Designing an antibody Fv against a Mytilus cystatin-A-like protein

A loop arginine is the most distinctive residue of this site on the cystatin-A-like protein from Mytilus, and both chains of the starting Fv gather around it. All structures and binding outcomes here are predictions from modeled complexes, not measurements.

Target sequence: MADIIIGGYEDEQRSDVEVQALVDNNPEMRTDVQRARHGIDPGHMTSLTYRRQIVAGTNFIVKVFTENNEYLLLFIFQSLPYTKEQPKLTSLRVTSAIETF

Starting Fv: VH: QVQLVQSGSELKKPGASVKVSCKASEYTFTGSFINWVKQAPGQGFEWMGWILTKNGEPTYAQGFTGRFVFSLDTSVSTAYLQISSLKAEDTATYYCANEPDSILDYWGQGTTVTVSS VL: DVVMTQTPPSLPVNPGEPASISCRSSQSLLNAFGNNRLHWYLQKPGQSPQLLIYKASNRASGVPDRFSGSGSGTDFTLKISWVEAEDVGVYFCSQSLQITDTFGGGTKLEIK

Structure prediction before any mutation:
Amino acid sequence: MADIIIGGYEDEQRSDVEVQALVDNNPEMRTDVQRARHGIDPGHMTSLTYRRQIVAGTNFIVKVFTENNEYLLLFIFQSLPYTKEQPKLTSLRVTSAIETF
Amino acid sequence: QVQLVQSGSELKKPGASVKVSCKASEYTFTGSFINWVKQAPGQGFEWMGWILTKNGEPTYAQGFTGRFVFSLDTSVSTAYLQISSLKAEDTATYYCANEPDSILDYWGQGTTVTVSS
Amino acid sequence: DVVMTQTPPSLPVNPGEPASISCRSSQSLLNAFGNNRLHWYLQKPGQSPQLLIYKASNRASGVPDRFSGSGSGTDFTLKISWVEAEDVGVYFCSQSLQITDTFGGGTKLEIK
């Protein structure tokens, strides 16, 4: 999808059960991450922190820790609720524990 | 029943070090964030940071990035706060707290560290 | 950091009277999912804090229904519909929207 829209993102925030659900409740999310990681299955992805950007819907950047001891930034788009669409992985980036985003 | 049990209160001199322990149940400890919070005498609370129990990676609040070290011993489901080069301003009660849903719901009983000459 | 401004700092009440405590934040605490990340704690004398209300209006387990929370965005209120002697202590609001949790300055509730 699109590159990071840094100027419109809110400050990095703590994850919560709703952010974890963006990662957990869409069964295609893990598969999409695996595909983007060249077949490497991330296992369970623990959300650590996130940023959001209000657009027509919401862009999220979610920092996760994988079962492979890797840190990833997941770029996820959540359309407006009335569309009834699932959250979609638009890109991802490998990161580190200390990298700010 | 979630309980966080902290080590006993300590009297220290300036320049010394202290290590506060926070023991959780194995269930509560696994896959959680252990937070540390400072309450100076007669004052409110100041969040110091957290440590992720999955990998022992600490995050420190600004102002707590120097003399303060969070660590774990996962074999006994225990988190530690170590403060080096103690100053009078470190006199406080230190709490560990666990968070479901990023809410500090489960607090230890507190450990009072008194730093005096 | 989000500044939490809590009023009043001291609240003397008679047993059986209602009490009300205000908390204002320097920015909105409403997250992307419609939750206000504002919480209320009671620290009884000599004890650690206990969670009373989470996400502005939800009572924590075991908290009597005489405690209620309301508000949204930047303005929040904790109400006690009738005060009992066991309610004595310092009440704090906090926010968990940002990575750095911040707390209000506290309200000391006392029996007159």
């Amino acid at each position: 999808m699109a590159d990071i829209i840094i100027g419109g993102y809110e400050d990095e925030q703590r994850s919560d059960v709703e952010v974890q659900a963006l990662v957990d409740n869409n069964p295609e999310m893990r598969t999409d991450v695996q595909r983007a990681r060249h077949g490497i299955d991330p296992g369970h992805m623990t959300s650590l922190t996130y940023r959001r950007q209000i657009v027509a819907g919401t862009n999220f950047i979610v920092k996760v820790f994988t079962e492979n001891n890797e840190y990833l930034l997941l770029f996820i788009f959540q359309s407006l609720p009335y569309t009834k669409e699932q959250p979609k992985l638009t890109s991802l980036r490998v990161t580190s524990a200390i990298e700010t985003f | 029943q979630v309980q966080l049990v902290q080590s006993g209160s300590e009297l220290k001199k300036p320049g010394a070090s202290v290590k506060v322990s926070c023991k959780a149940s194995e269930y509560t400890f696994t896959g959680s964030f252990i937070n540390w919070v400072k309450q100076a005498p007669g004052q409110g609370f100041e969040w110091m940071g957290w440590i992720l129990t999955k990998n022992g990676e600490p995050t420190y609040a600004q102002g707590f990035t120097g003399r303060f070290v969070f660590s774990l011993d996962t074999s006994v489901s225990t988190a530690y706060l170590q403060i080096s080069s103690l100053k009078a301003e470190d006199t406080a009660t230190y709490y560990c707290a666990n968070e479901p849903d990023s809410i500090l719901d489960y607090w230890g009983q507190g450990t009072t560290v008194t730093v005096s000459s | 950091d989000v500044v939490m401004t809590q009023t009043p700092p001291s609240l003397p009440v008679n047993p059986g009277e209602p009490a009300s405590i205000s908390c204002r934040s320097s920015q909105s605490l409403l997250n992307a999912f419609g939750n206000n990340r504002l919480h209320w704690y009671l620290q009884k004398p000599g004890q650690s804090p206990q969670l009373l209300i989470y996400k502005a209006s939800n009572r924590a387990s075991g908290v009597p229904d005489r405690f209620s929370g309301s508000g949204s965005g930047t303005d929040f209120t904790l109400k006690i519909s009738w005060v009992e002697a066991e309610d004595v202590g310092v009440y704090f609001c906090s926010q968990s929207l940002q990575i750095t949790d911040t707390f209000g300055g506290g309200t000391k509730l006392e029996i007159k």

Binder residues are marked HC (heavy chain) or LC (light chain), and unmarked residues belong to the target. Numbering is sequential along each chain and follows no antibody scheme.

The arginine, R14, starts with salt bridges to HC E99 and LC D101 and lies against HC W47 and HC W50. The heavy chain also reaches a strand surface formed by T46, L48, F65 and Y71. The light chain meets acidic D16 and E18, the nonpolar group of V19, L22 and F60, and loop residues E12 and Q13. Each design is built on and compared with the parent sequence, meaning the best one so far.

Design 1 carries HC L52F and LC Q98T, and the predicted verdict is beneficial. In CDR-H2, the leucine only grazed L48, whereas phenylalanine rests against T46, L48 and F65. In CDR-L3, threonine keeps just a faint contact with R14. The ring plausibly covers the largely nonpolar strand surface better, though its contribution is not isolated. Both mutations enter the parent sequence.

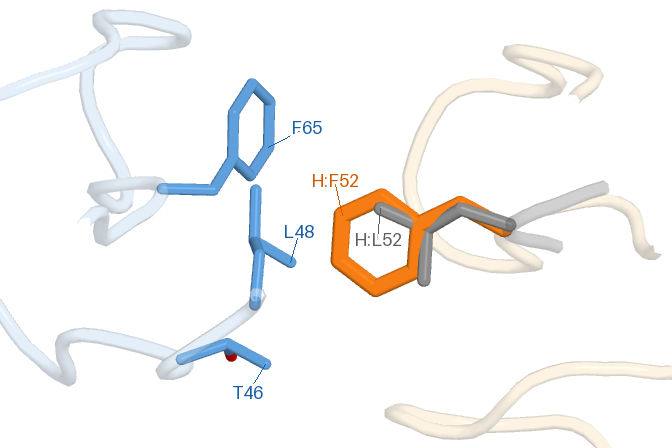
HC L52F is shown with the old side chain in gray, the new one in orange, and target T46, L48 and F65 in blue. Throughout, dashed lines are the polar contacts of just the one model drawn; the text counts only contacts that most of the models share.

Design 2, HC N55R with LC A32E, appears in the model to impair binding severely. In the parent sequence, HC N55 touches F65 and hydrogen bonds to Y71, while LC A32 sits against Y50, R52 and F60. Long, charged replacements may not fit these places, but the variant cannot be placed reliably on the target, so its contacts are unknown.

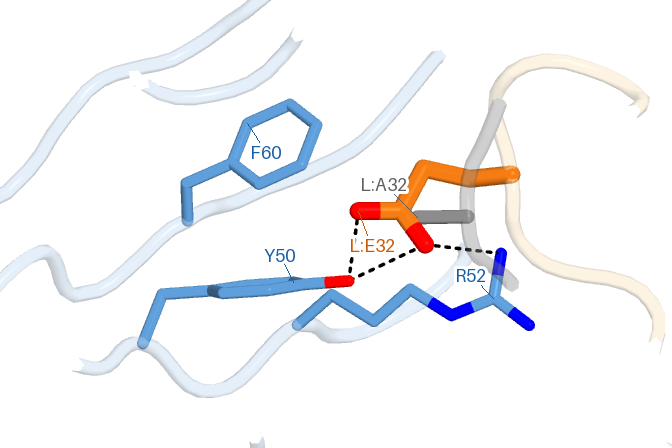
LC A32E is shown with target Y50, R52 and F60.

In design 3, HC D101N and LC I99L leave predicted affinity about unchanged. The CDR-H3 aspartate lay near the negative charges of D16 and E18 but hydrogen bonded to the V17 backbone, and asparagine makes no lasting contact. The leucine keeps E12, Q13 and T49 but lets go of R14. Reduced repulsion and new hydrogen bonds elsewhere may offset these losses. The parent sequence stays.

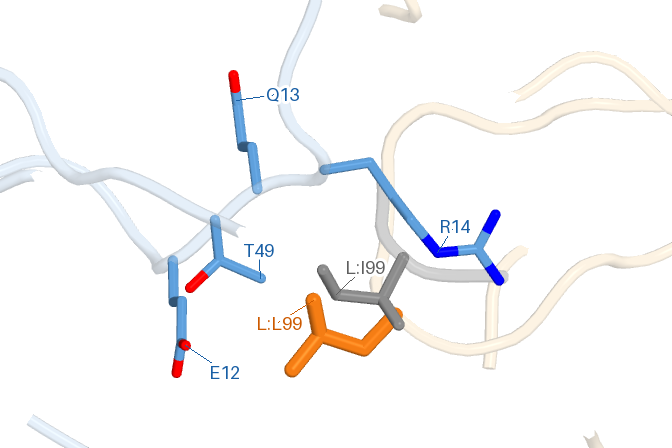
LC I99L is shown with target E12, Q13, R14 and T49.

Design 4, HC F52D with LC T98G, is predicted to bind less strongly. Aspartate trades the ring's contacts with T46, L48 and F65 for a hydrogen bond to Y71, and the glycine backbone bonds to R14. CDR-H3 also loses its hold on S15 and V17. The new polar contacts seem a poor exchange.

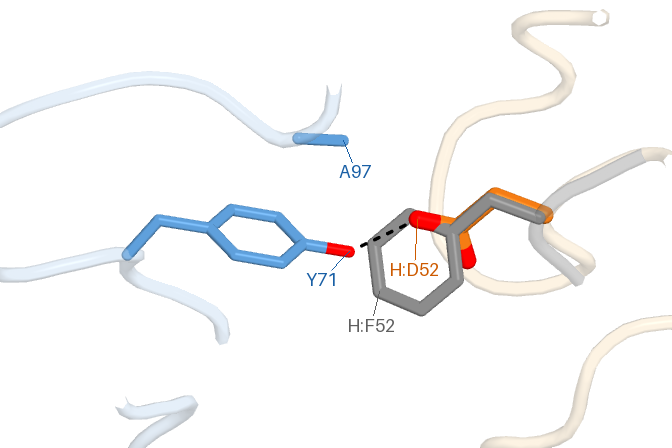
HC F52D is shown with target Y71 and A97, with the old binder superimposed on the new pose.

For design 5, HC F52Y with LC L97F, the computed outcome against the parent sequence is a loss. Tyrosine retains F65 but not T46 or L48, while the light-chain phenylalanine preserves leucine's Q13 contact and backbone bond to R14. The added hydroxyl may suit the strand surface poorly, although either mutation could be responsible.

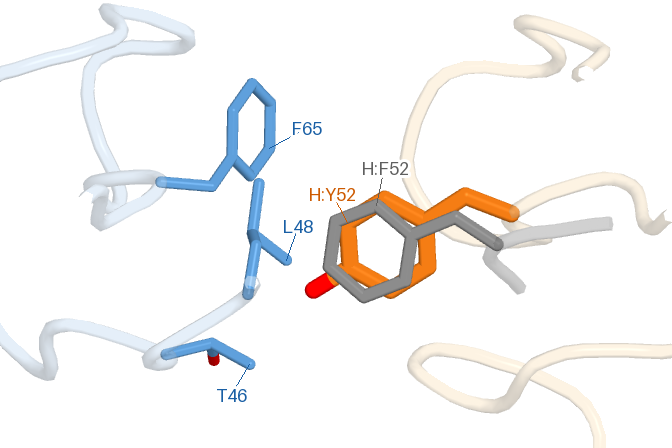
HC F52Y is shown with target T46, L48 and F65.

Design 6 combines HC F52S and LC S96V, and the predicted verdict is strongly detrimental. Modeling gives no trustworthy arrangement of the complex. Serine is presumably too small to replace the ring on the strands, and a branched valine could disturb CDR-L3 where LC S96 skims R14.

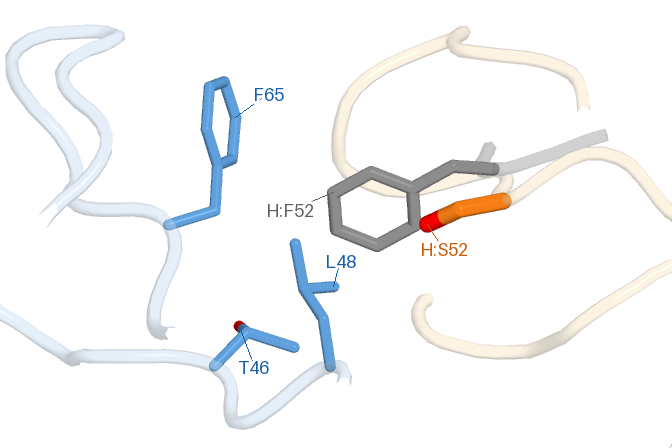
HC F52S is shown with target T46, L48 and F65.

Design 7, LC A32H with LC R37K, appears to impair modeled binding greatly. Histidine leaves Y50, keeps F60 and hydrogen bonds to R52 and T58. Lysine forms a salt bridge with D16, which the arginine hardly reached. These contacts look favorable and do not explain the result.

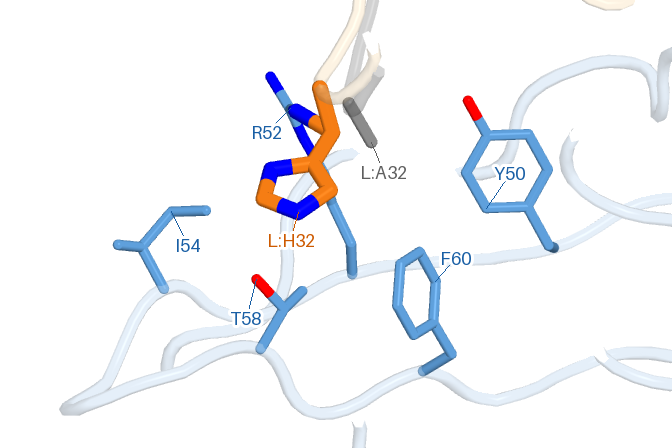
LC A32H is shown with target Y50, R52, I54, T58 and F60.

In design 8, HC D105A and LC N31A raise predicted affinity. HC position 105 makes no consistent target contact before or after. The light-chain alanine gives up a hydrogen bond to D16 and only brushes Y50 and R52, but LC R37 now lies against D16 and bonds to the R14 backbone. A smaller neighbor may let that arginine settle in, and removing an aspartate may help near an acidic site. Both mutations join the parent sequence.

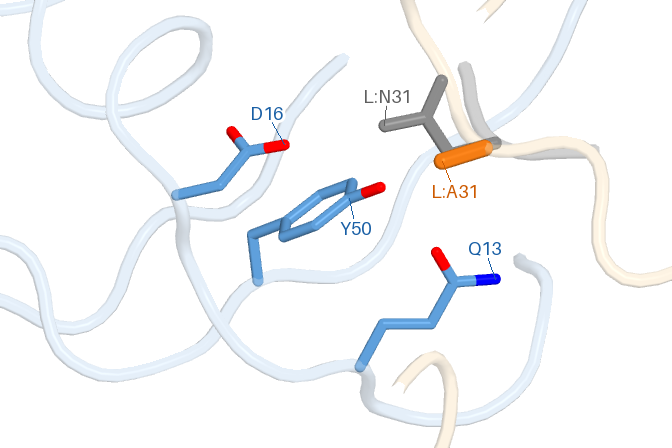
LC N31A is shown with target Q13, D16 and Y50.

Design 9, HC E57W with LC R37Y, is expected to bind much less strongly. Tryptophan exchanges a hydrogen bond to Y71 for contact with A97 and I98. Tyrosine hydrogen bonds to D16 but lacks the arginine's salt bridge and its bond to the R14 backbone. Losing a positive charge beside D16 is one likely cost.

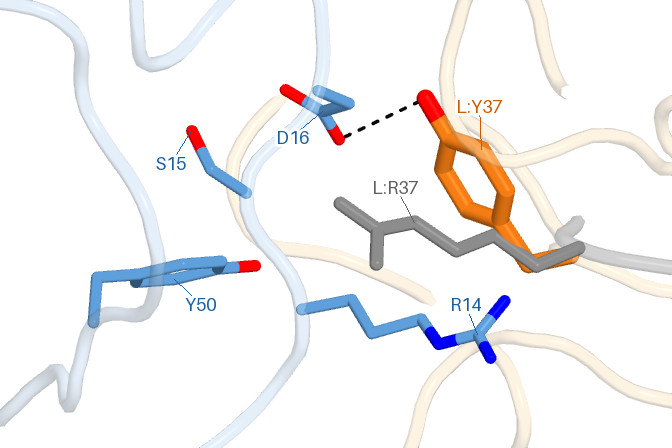
LC R37Y is shown with target R14, S15, D16 and Y50.

For design 10, HC E99D with LC N35Y, the predicted outcome is a loss. The shorter acid still pairs with R14, and tyrosine makes fuller contact with E18 than asparagine did. HC E57 loses its bond to Y71, but the contacts offer no clear cause.

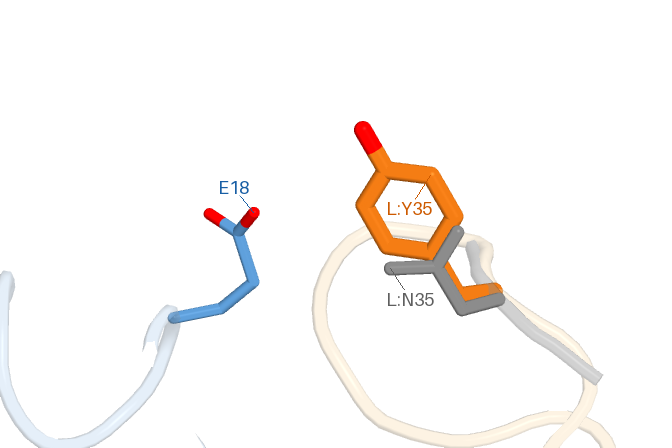
LC N35Y is shown with target E18.

Design 11 carries HC E99R and LC I99L, and the computed verdict is inconsequential. Arginine replaces the salt bridge to R14 with direct contact between two positive side chains, while leucine keeps the loop contacts and loses T49. Arginines can stack through their flat guanidinium groups, which may explain why the charge reversal is tolerated. Neither mutation is carried forward from this design.

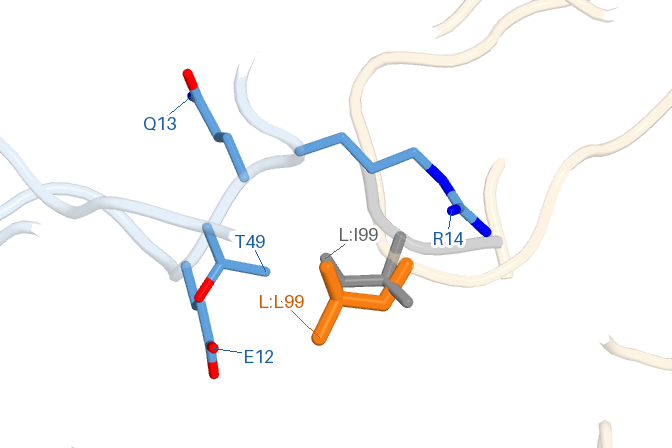
LC I99L is shown with target E12, Q13, R14 and T49.

Design 12, LC A32S with LC I99L, appears to weaken predicted binding sharply. Serine stays against R52 and F60 but loses Y50, whereas leucine reproduces the isoleucine's contacts. Since LC I99L is also present in two neutral designs, suspicion falls on the serine, whose hydroxyl may be unwelcome where a methyl group sat.

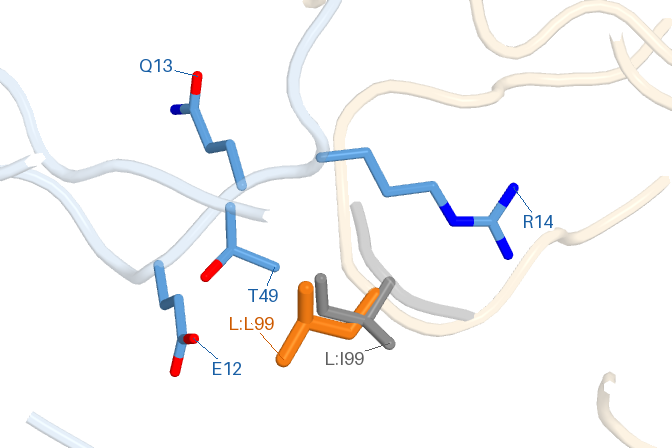
LC I99L is shown beside target E12, Q13, R14 and T49.

In design 13, HC E99Y and LC L97P lower predicted affinity by a wide margin. Tyrosine cannot keep the salt bridge and scarcely reaches R14. Proline loses the backbone-to-backbone hydrogen bond with R14 and most of the Q13 contact. Its rigid ring may reshape CDR-L3, so both chains could be loosening around the same target loop.

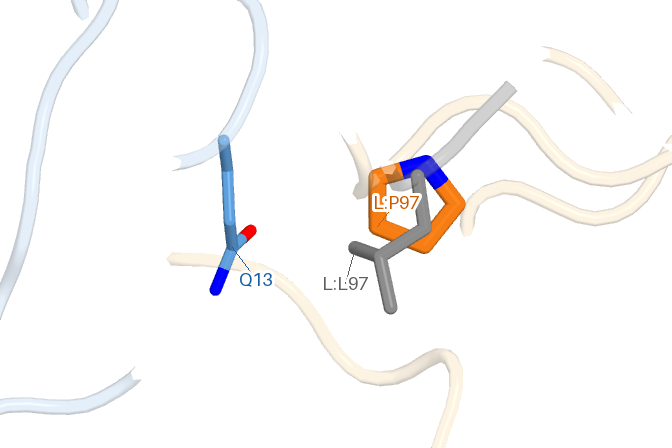
LC L97P is shown with target Q13.

Design 14, HC F33W with HC F52L, probably binds less strongly, according to the model. Tryptophan meets L48 as the phenylalanine did, but leucine makes only glancing contact with L48 and F65. A larger ring in CDR-H1 apparently does not make up for removing the one in CDR-H2.

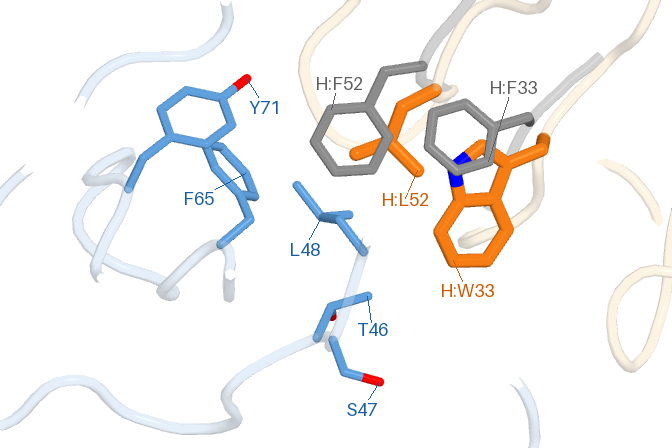
HC F52L and HC F33W are shown with target T46, S47, L48, F65 and Y71.

For design 15, HC E99Y with LC A32S, the modeled outcome is a large loss. Tyrosine lies against R14 with a hydrogen bond in place of the salt bridge, and serine hydrogen bonds to Y50 and R52 while leaving F60. Polar groups must shed water to enter an interface, and these bonds may not repay that cost.

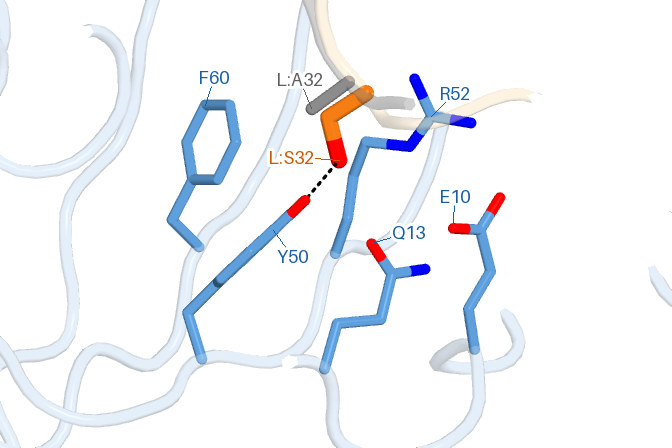
LC A32S is shown with target E10, Q13, Y50, R52 and F60.

Design 16 combines HC E99R and HC I103A, and the predicted verdict is beneficial. Arginine again gives up the salt bridge to lie against R14, and HC position 103 has no persistent target contact in either form. Elsewhere, LC K55 gains a salt bridge to D16, and HC F52 shifts from L48 to T46. Given the neutral result of design 11, the smaller alanine may help CDR-H3 accommodate the arginine, though the contacts do not establish this. Both mutations enter the parent sequence.

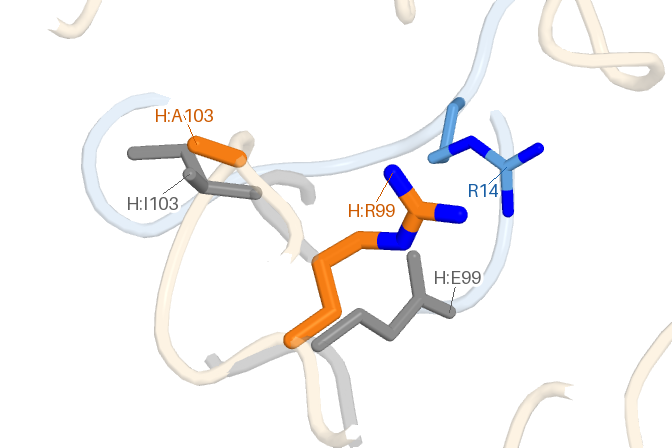
HC E99R and HC I103A are shown with target R14.

Design 17, LC A31S with LC F33Y, appears to impair computed binding severely. Serine, like alanine, makes only marginal contact. Tyrosine keeps E18, V19 and F60 but loses L22, and new hydrogen bonds from LC A32 and LC N35 do not compensate. This nonpolar patch may disfavor an added hydroxyl.

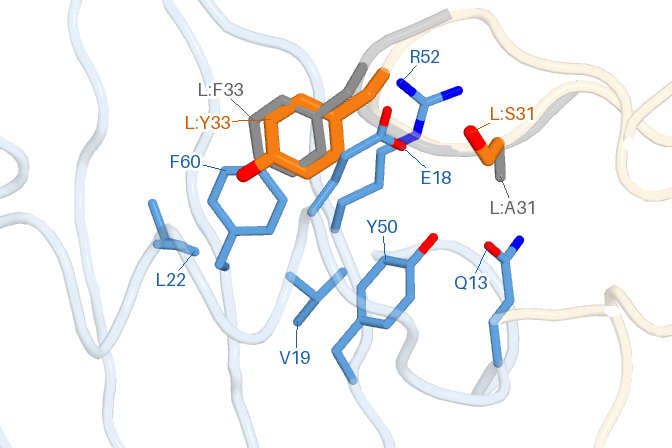
LC F33Y and LC A31S are shown with target Q13, E18, V19, L22, Y50, R52 and F60.

In design 18, HC F52L and LC S96N greatly lower predicted affinity. Leucine holds F65 but loses T46, and asparagine touches R14 as lightly as serine did. Reduced coverage of the strands fits the other results at HC position 52, but does not readily explain so large a drop.

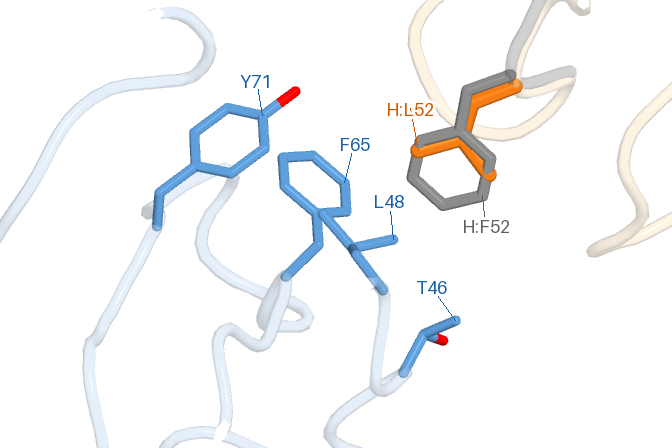
HC F52L is shown with target T46, L48, F65 and Y71.

The best sequence overall is design 16, which carries HC L52F, HC E99R, HC I103A, HC D105A, LC N31A and LC Q98T. It is predicted to bind far better than the starting Fv, and its interface is modeled with confidence.

Final Fv: VH: QVQLVQSGSELKKPGASVKVSCKASEYTFTGSFINWVKQAPGQGFEWMGWIFTKNGEPTYAQGFTGRFVFSLDTSVSTAYLQISSLKAEDTATYYCANRPDSALAYWGQGTTVTVSS VL: DVVMTQTPPSLPVNPGEPASISCRSSQSLLAAFGNNRLHWYLQKPGQSPQLLIYKASNRASGVPDRFSGSGSGTDFTLKISWVEAEDVGVYFCSQSLTITDTFGGGTKLEIK

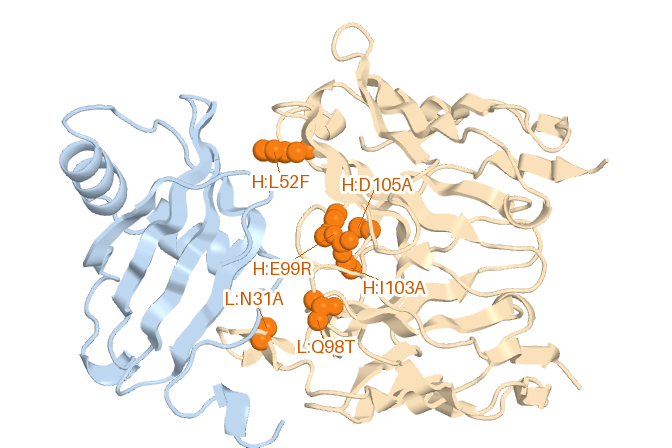
The whole final complex is shown with the target in pale blue, the binder in pale orange, and side chains that differ from the start as orange spheres.

The predictions favor a binder that surrounds R14 and also holds its backbone. HC W50 and HC R99 lie against it, LC D101 supplies a salt bridge, and LC L97 and LC I99 make backbone hydrogen bonds. An acid at HC position 99 is dispensable, and leucine can be tolerated at LC position 99. D16 is best met with positive charge, from LC R37 and LC K55, while HC D101 bonds to the V17 backbone.

On the flanking surfaces, the predictions favor phenylalanine at HC position 52 against T46 and F65, supported by HC F33 on L48 and HC N55 bonded to Y71. They also favor phenylalanine at LC position 33 against V19, L22 and F60, and alanine at LC position 32 against Y50, R52 and F60. Alanines at HC positions 103 and 105 and LC position 31 accompany predicted gains despite little or no direct contact.

Because all mutations come in pairs, recurring patterns are the firmest guide to what to avoid: replacing HC F52, putting a larger or polar residue in place of LC A32, or using tyrosine at HC position 99. Replacing LC R37, LC F33Y and LC L97P also accompany large predicted losses. Added hydrogen bonds alone are a poor sign of improvement on this target.